The target is an IS116/IS110/IS902 transposase C-terminal domain-containing protein from Streptomyces, possibly a single domain of it.

Target sequence: MAVLVRTCAQFTDARGREEVGEESVVQATRITLGLPVHRIGQLSEEIRNVDARLTRLVERRAPQLLDVVGIGPDTAVALLITVGDNPERLDSEASFAALCGVSPVERSSGRRQFRRLNRGGDRQANAALHRIVFTRLRVDPRAQDHYERRIEEGRTRREIVRCLKRYAAREVFHLVKQLRPAPRS

Starting minibinder sequence: DKFLELAEAAREIYENSGTPEEFEENLFDYIKENGLVKPKWEEDAEDMMEEQIGWDDFDLEEAISLLKLFI

Structure prediction before any mutation:
């Protein structure tokens, strides 16, 4: 499961500049190339084929994820695999945030925190949230304004990013919470 | 382009570094010397990499792909 998701994400990342839509991948390919146009066409077609397969998978399970700024098909698949592997963690926002390694009460930063996440969390879900947040920081003025305001208040970049990852996790939670197989009694 | 140069450098530096601290220091020295990420994101990129190397199941290629966010 994780290997398959990682392979898809790596394939997309190797060719695309963003995880957000097919147009971004095509434009980034055209802008960044020293390659002949024919070879670009071949690689672009392969990327479109993978993206189409991932998009169909997401549309079957949770099409609403693709409407979120910063979520492309591979990020959405990564999150759906996490949800499928951990259906009990959809009981609450807090449980889902902990699964993604972004709980609001974290005293430590660094290795101890991430080892706890590795034991009770999912590295791929955490990485997916990282992609969402920094895509937003590149393209979304609301995220940009939030980030700059917190810097001016004296917050560390690590604290700000963690907060933005929690917001993204909350959005994702509300879009996928209906996917759980049964409510807890 | 900058991402391909960064990815190749990161792989080489990873192979030649004996500790995670050495890897991070050498990588970001190289990034700064060569302007491979936007200056405003250099600290964010370094924070991201420190987070990634802290996972027991650290994956170099996934961490490299995340560096693209800062170019």
């Amino acid at each position: 499961m994780a290997v398959l998701v990682r392979t898809c994400a790596q394939f997309t990342d190797a060719r695309g500049r963003e995880e957000v839509g097919e147009e971004s991948v095509v434009q980034a390919t055209r802008i960044t190339l020293g390659l002949p146009v024919h070879r670009i066409g071949q690689l672009s077609e392969e990327i479109r084929n993978v993206d189409a397969r991932l998009t169909r998978l997401v549309e079957r399970r949770a099409p609403q994820l693709l409407d979120v700024v910063g979520i492309g098909p591979d990020t959405a698949v990564a999150l759906l695999i996490t949800v499928g592997d951990n259906p009990e963690r959809l009981d609450s926002e807090a449980s889902f945030a902990a699964l993604c390694g972004v709980s609001p009460v974290e005293r430590s930063s660094g290795r101890r925190q991430f080892r706890r996440l590795n034991r009770g969390g999912d590295r791929q879900a955490n990485a997916a949230l990282h992609r969402i947040v920094f895509t937003r920081l590149r393209v979304d003025p609301r995220a940009q304004d939030h980030y700059e305001r917190r810097i001016e208040e004296g917050r560390t970049r690590r604290e700000i990013v963690r907060c933005l990852k929690r917001y993204a996790a909350r959005e994702v939670f509300h879009l996928v919470k209906q996917l759980r197989p049964a409510p807890r009694s | 382009d900058k991402f391909l140069e960064l990815a190749e450098a990161a792989r080489e530096i990873y192979e030649n570094s004996g500790t995670p601290e050495e890897f991070e220091e050498n990588l970001f020295d190289y990034i700064k010397e060569n302007g491979l990420v936007k200056p405003k994101w250099e600290e964010d990129a370094e924070d991201m990499m420190e987070e990634q190397i802290g996972w027991d199941d650290f994956d170099l290629e996934e961490a490299i792909s995340l560096l693209k966010l800062f170019i």

Every structure and every effect on binding described here came from computational prediction, and none was measured.

## Round 1: E24A

The mutation E24A, in helix 2 of the binder, raised predicted affinity and became the baseline. Neither Glu24 nor the alanine that replaced it made steady contact with the target, although the binder settled into a different pose. Alanine favors helices, and removing a charge may have influenced how the binder sat, but the contacts did not explain the gain.

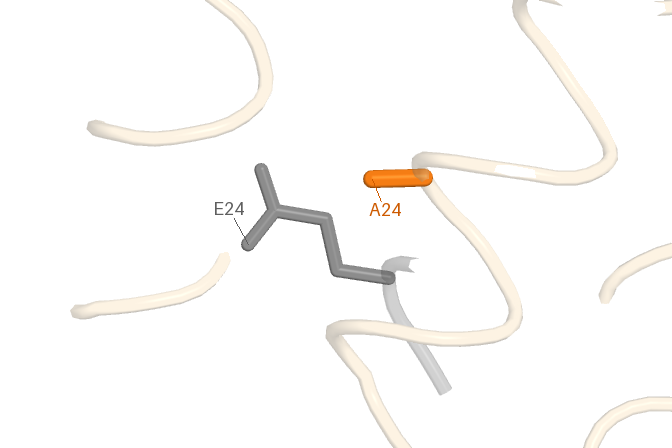
E24A is shown with no target residue near enough to draw; in the close-ups, the old side chain is gray, the new one orange and target residues blue. Only one of the repeated predictions is pictured each time, with dashes for its possible hydrogen bonds; the text follows the consensus of the predictions, so the two can differ.

## Round 2: D47F and W55Y

With D47F in helix 3 and W55Y in the following loop, predicted affinity rose, and both mutations were carried forward. The binder's Asp47 had formed a salt bridge with the target's Arg158. Phe47 gave up that charge pairing but lay against Arg158 and also reached the target's His130, Val161 and Arg162. An aromatic ring plausibly suited this patch because arginines offer flat guanidinium groups and aliphatic stems to pack on, as well as charge.

In the loop, Tyr55 kept the tryptophan's contacts with the target's Gly121, Asp122, Arg123 and Asn126, but not with Leu117. The pose shifted too. The binder's Trp41 gained packing on target Tyr147, Glu51 a hydrogen bond to target His130, and Gln52 contact with target Arg123, while Ser65 lost its hydrogen bond to target Arg131. Neither mutation was tried alone, so the gain belonged to the pair.

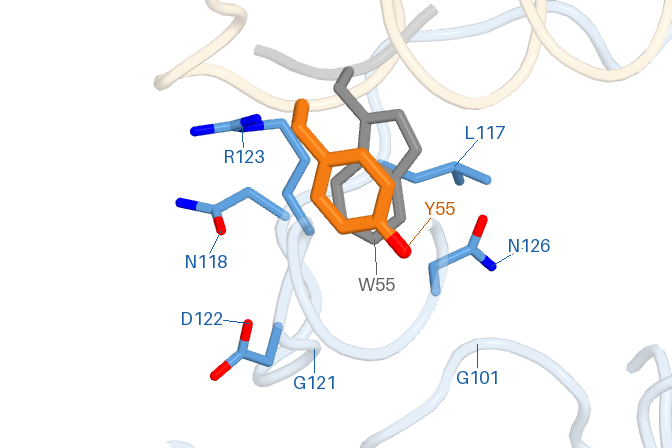
W55Y is shown among target residues Leu117, Asn118, Gly121, Asp122, Arg123 and Asn126.

## Round 3: Q52M

Predicted affinity rose with Q52M in helix 3, which joined the baseline. The binder's Gln52 had rested against the target's Arg123, whereas Met52 packed on the target's Asn126 and Ala127. Methionine is about as long as glutamine but has no amide needing hydrogen-bond partners, so it probably fitted better over the small, nonpolar alanine. The hydrogen bond from binder Ser65 to target Arg131 also returned and may have contributed.

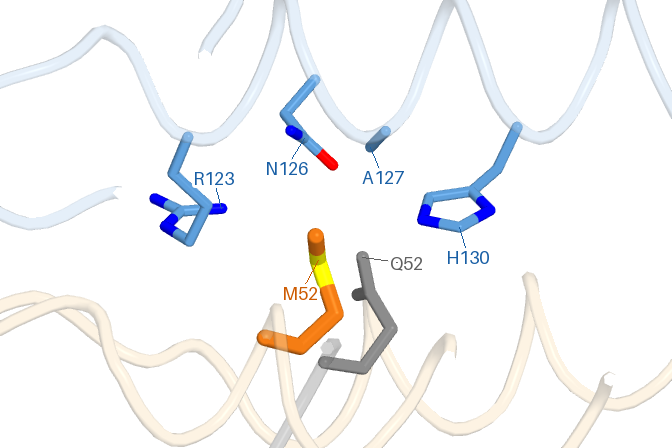
Q52M is shown beside target residues Arg123, Asn126, Ala127 and His130.

## Round 4: F70H

F70H, near the end of helix 4, lowered predicted affinity and was dropped. The binder's Phe70 had packed on the target's Phe134. His70 kept that contact and added packing and a hydrogen bond to the target's His130, but the pose moved and other contacts gave way. The binder's Phe47 and Glu51 both lost hold of His130, with Glu51 bonding to target Asn126 instead. Binder Met52 left target Ala127, which binder Glu62 now touched.

The histidine appeared to compete for a target residue that helix 3 already served well. A new hydrogen bond is worth little if it displaces existing interactions.

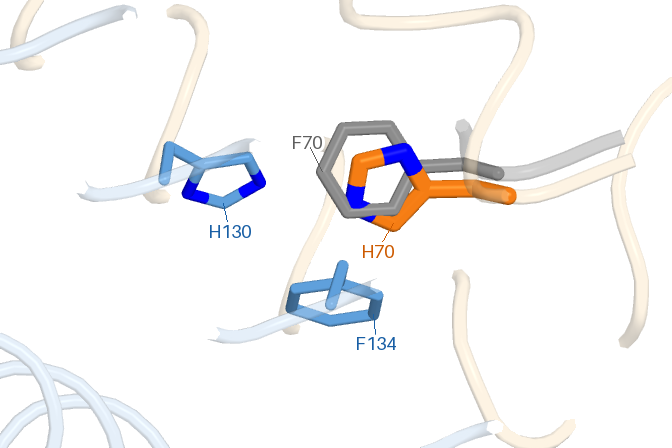
F70H is shown with target residues His130 and Phe134.

## Round 5: E51L, D59H and E62D

Combining E51L in helix 3, D59H in the loop and E62D in helix 4 made predicted affinity fall sharply, and the set was discarded. No reliable pose emerged, so only the old contacts could be read. The binder's Glu51 had packed on the target's Leu117, hydrogen-bonded to His130 and formed salt bridges with Arg162 and Lys165. Leucine could offer none of those polar interactions.

The binder's Glu62 had packed and paired with the target's Arg123, which a shorter aspartate might struggle to reach, while Asp59 had only grazed that arginine. Removing two negative charges opposite a basic surface was a likely cause, with Glu51 having the most to lose, but no single mutation could be blamed.

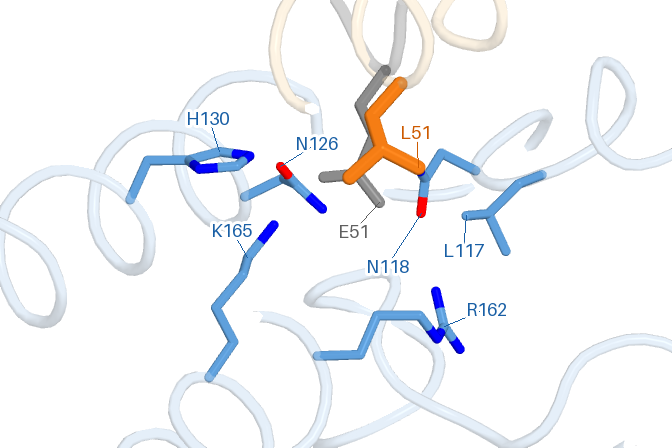
E51L, superimposed on the baseline pose, is shown with target residues Leu117, Asn118, Asn126, His130, Arg162 and Lys165.

## Round 6: S65P

S65P in helix 4 brought a steep fall in predicted affinity and was not kept. The binder's Ser65 had hydrogen-bonded to the target's Arg131, and the proline variant could not be placed with confidence. Losing that bond seemed an incomplete explanation, since the design had improved in round 2 while losing it. Proline lacks a backbone amide hydrogen and tends to kink helices, so it may have distorted the segment that presented the binder's Leu66, Leu69 and Phe70 to the target.

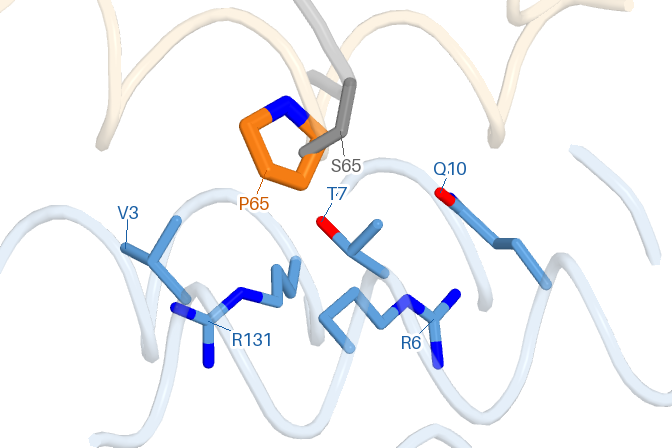
S65P is shown with target residues Val3, Arg6, Thr7, Gln10 and Arg131.

## Round 7: E61N

After E61N in helix 4, predicted affinity held about level, and the baseline stayed as it was. The binder's Glu61 had no steady partner on the target, and Asn61 merely brushed the target's Gln10 and Phe11. The neighboring binder residue Glu62 gained packing on target Ala127 without evident benefit. Position 61 appeared to lie at the rim of the interface, where its charge was dispensable.

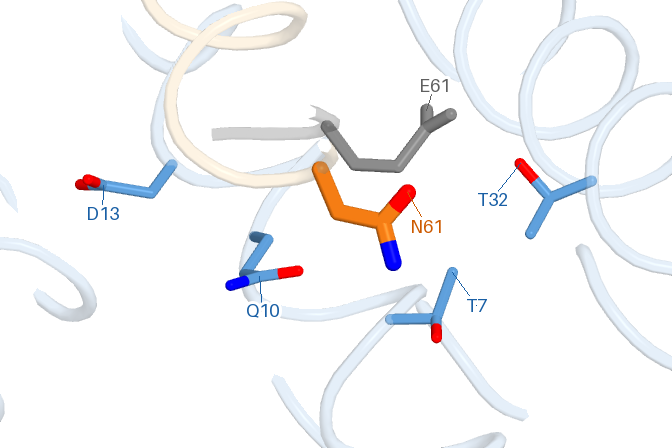
E61N is shown near target residues Thr7, Gln10, Asp13 and Thr32.

## Round 8: F58D

Predicted affinity fell a long way with the loop mutation F58D, which was rejected. The binder's Phe58 had made only glancing contact with the target's Arg123, and the aspartate variant had no dependable pose. So small a contact did not account for so large a loss. The ring may have braced the loop against the rest of the binder, positioning its neighbors Tyr55 and Asp57. Having a target arginine nearby was not enough to make an acid useful here.

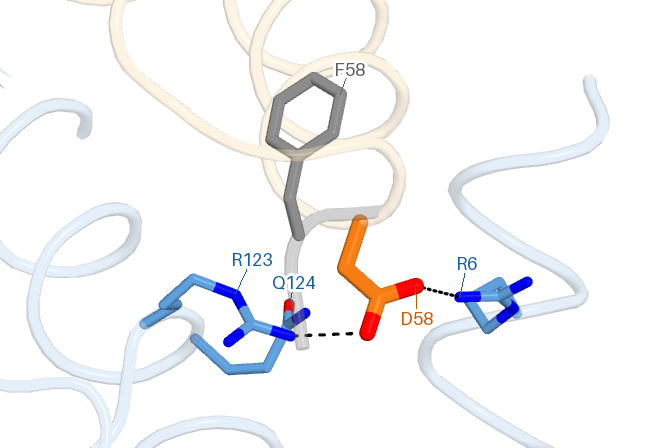
F58D is shown with target residues Arg6, Arg123 and Gln124.

## Round 9: E61I, S65Q and F70W

The helix 4 mutations E61I, S65Q and F70W together caused a large fall in predicted affinity, and none was retained. The binding mode became uncertain. In the baseline, the binder's Ser65 had bonded to target Arg131 and Phe70 had rested on target Phe134, while Glu61 had made no lasting contact.

Glutamine and tryptophan are both larger than the residues they replaced and may have crowded this face, and isoleucine put a nonpolar group at a probably exposed site. Their effects could not be separated, although positions 65 and 70 had each already responded poorly to a different substitution.

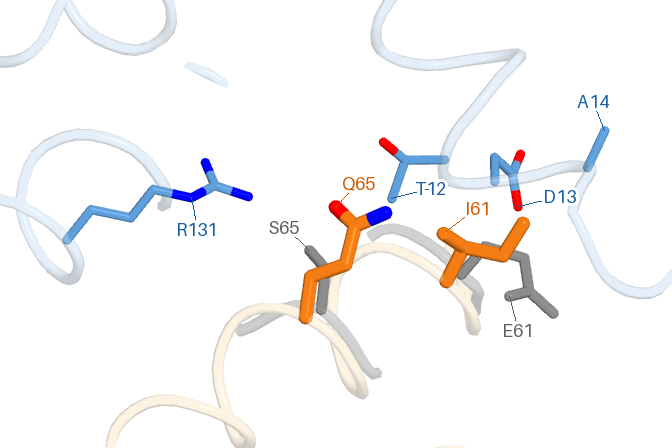
S65Q and E61I, superimposed on the baseline pose, are shown with target residues Thr12, Asp13, Ala14 and Arg131.

## Round 10: L69R

When L69R was introduced into helix 4, predicted affinity fell heavily, so the leucine stayed. The binder's Leu69 had packed on the target's Arg131 and Phe134, with a backbone hydrogen bond to Arg138. The variant gave no trustworthy complex. The likely problem was that it replaced a compact hydrophobic side chain with a positive charge close to two target arginines, sacrificing packing and inviting repulsion.

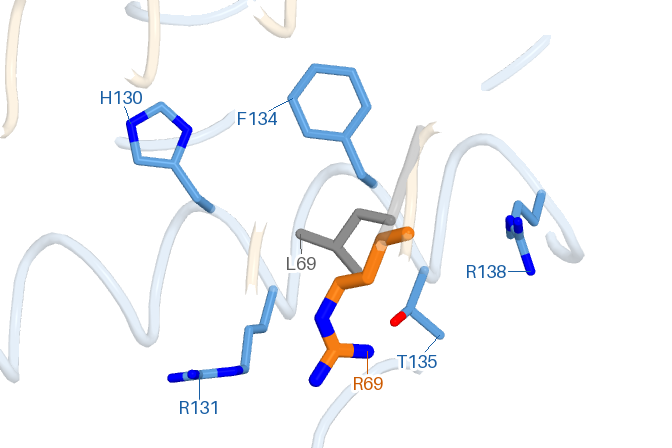
L69R, superimposed on the baseline pose, is shown with target residues His130, Arg131, Phe134, Thr135 and Arg138.

## Round 11: F3I, L4T and E61R

F3I and L4T in helix 1, made alongside E61R in helix 4, cut predicted affinity severely and were all set aside. None of the original residues had touched the target steadily, and the variant's placement was unresolved, so the contacts offered no explanation. Isoleucine and threonine are beta-branched and may have disturbed helix 1 or its packing within the binder. Arg61 also reversed a charge near a basic target, a more drastic step than the tolerated asparagine. Either effect could have mattered.

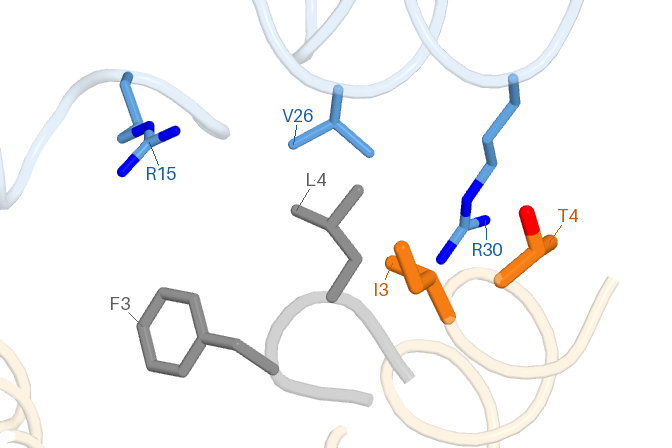
F3I and L4T, superimposed on the baseline pose, are shown with target residues Arg15, Val26 and Arg30.

## Round 12: E8F

E8F in helix 1 left predicted affinity essentially unchanged and was not adopted. Neither the binder's Glu8 nor Phe8 engaged the target consistently. With no target surface to cover, the added ring apparently had nothing to contribute.

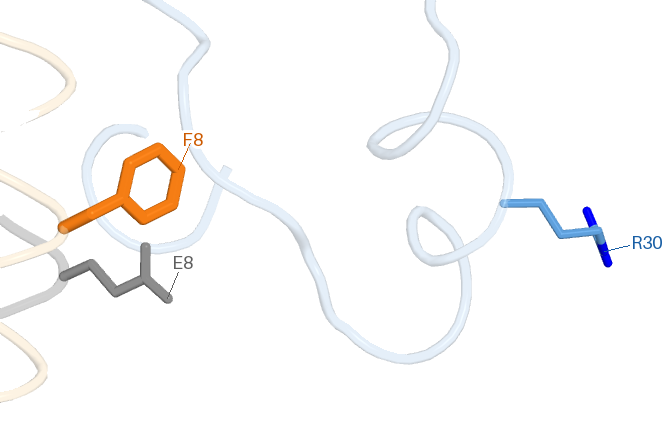
E8F is shown with target residue Arg30.

## Round 13: L4E, R11K and K40F

L4E and R11K in helix 1, together with K40F in helix 3, lifted predicted affinity, and all three entered the baseline. Binder positions 4 and 11 had no steady target contact before or after. Lys40 had made a backbone hydrogen bond to the target's Arg157, which Phe40 preserved while adding packing on the target's Tyr147. Farther along, binder Tyr55 gained a hydrogen bond to target Asn126.

The new aromatic contact was the most direct explanation, though it was never isolated. L4E and K40F also made the binder more negative, which may have suited the arginine-rich site. The acceptance of Glu4 suggested that losing Leu4 had not in itself been the problem in round 11.

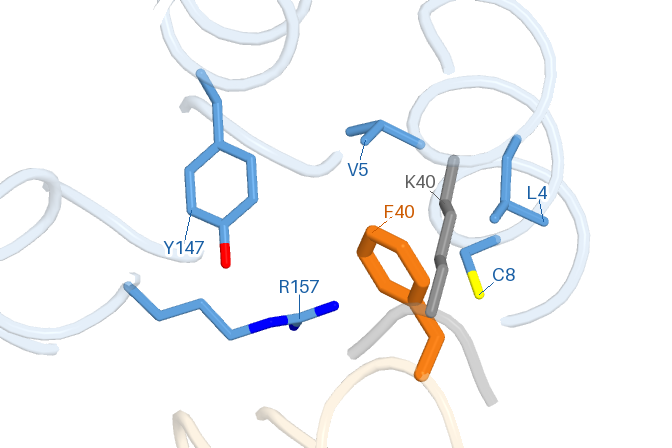
K40F is shown with target residues Leu4, Val5, Cys8, Tyr147 and Arg157.

## Round 14: W41H

A large fall in predicted affinity followed W41H in helix 3, and the baseline kept its tryptophan. The binder's Trp41 had spanned the target's Phe134, Leu137 and Tyr147, a hydrophobic patch within a largely charged site. With histidine there, the prediction settled on no convincing pose. The smaller, more polar ring probably could not cover that patch, which pointed to Trp41 as an anchor.

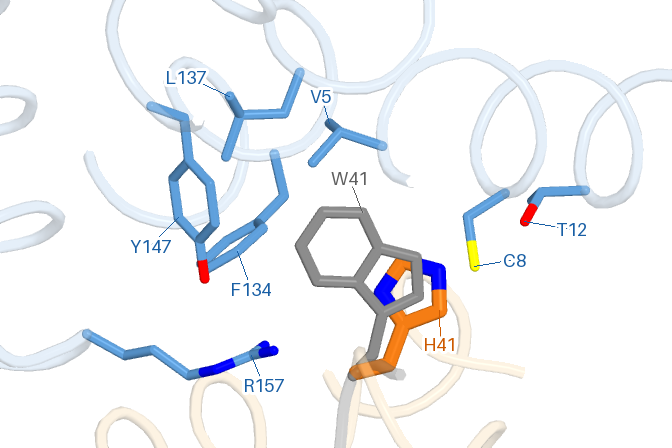
W41H, superimposed on the baseline pose, is shown with target residues Val5, Cys8, Thr12, Phe134, Leu137, Tyr147 and Arg157.

## Round 15: F40L, M52S and Y55G

F40L and M52S in helix 3, with Y55G in the loop, sent predicted affinity far below the baseline and were discarded. No well-defined complex remained. The binder's Phe40 had packed on target Tyr147, and Met52 on target Asn126 and Ala127. Binder Tyr55 had lain against the target's Leu117, Asp122, Arg123 and Asn126, hydrogen-bonding to Asn126 and making a backbone hydrogen bond with Asn118.

Each mutation shrank a side chain that touched the target. Glycine removed the most surface and probably loosened the loop as well, but the loss could be assigned only to the combination.

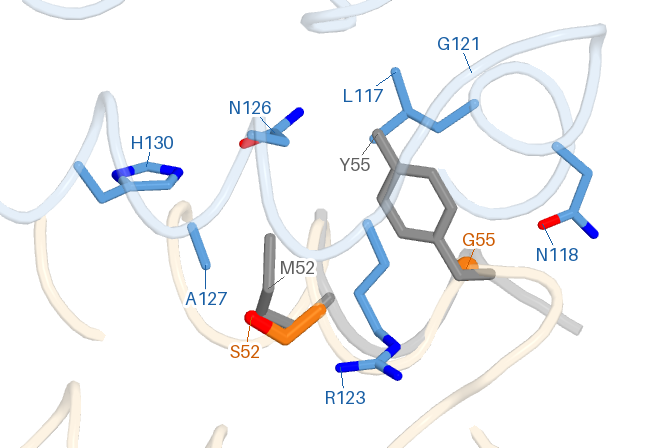
Y55G and M52S, superimposed on the baseline pose, are shown with target residues Leu117, Asn118, Gly121, Arg123, Asn126, Ala127 and His130.

## The resulting design and what the predictions favored

The best design was the baseline from round 13, carrying L4E, R11K, E24A, K40F, D47F, Q52M and W55Y. Its predicted affinity was far above that of the starting design, and its interface was modelled with confidence.

Final sequence: DKFEELAEAAKEIYENSGTPEEFAENLFDYIKENGLVKPFWEEDAEFMMEEMIGYDDFDLEEAISLLKLFI

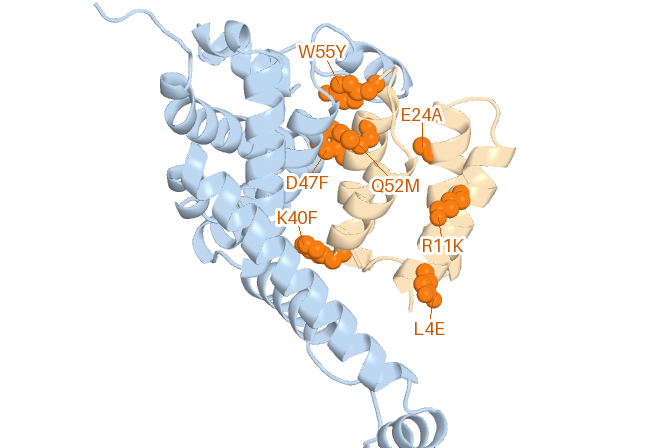
The whole final complex is shown with the target in pale blue, the binder in pale orange and side chains that differ from the start as orange spheres.

The predictions favored a binder that laid large hydrophobic side chains on the target and flanked them with acids, using helix 3, the following loop and helix 4. The target's Phe134, Leu137 and Tyr147 were covered by binder Trp41, Phe40, Leu69 and Phe70. Single mutations supported tryptophan at 41, leucine at 69 and phenylalanine at 70, as well as methionine at 52 over target Asn126 and Ala127. Phenylalanine at 47, against target His130 and Val161, and tyrosine at 55, against target Leu117 and Asn126, were favored as a pair.

The target's basic residues were met by acids on the binder: Glu43 and Asp44 at Arg157, Glu50 at Arg158, Glu51 at Lys165, Asp57 and Glu62 at Arg123, and Glu21 at Arg115. Binder Gly54, Tyr55 and Asp56 hydrogen-bonded to target Asn118, and the small Ser65 to target Arg131. None of these salt bridges was tested alone, and Asp47 showed that one could be given up in a design that improved.

The predictions argued against histidine in place of the binder's aromatics at 41 and 70, a positive charge at 69, proline within helix 4, and shrinking the residues at 40, 52 and 55 together. They also disfavored an acid in place of Phe58, despite its slight contact with the target. Phenylalanine at 8 and asparagine at 61 were tolerated but brought no predicted gain.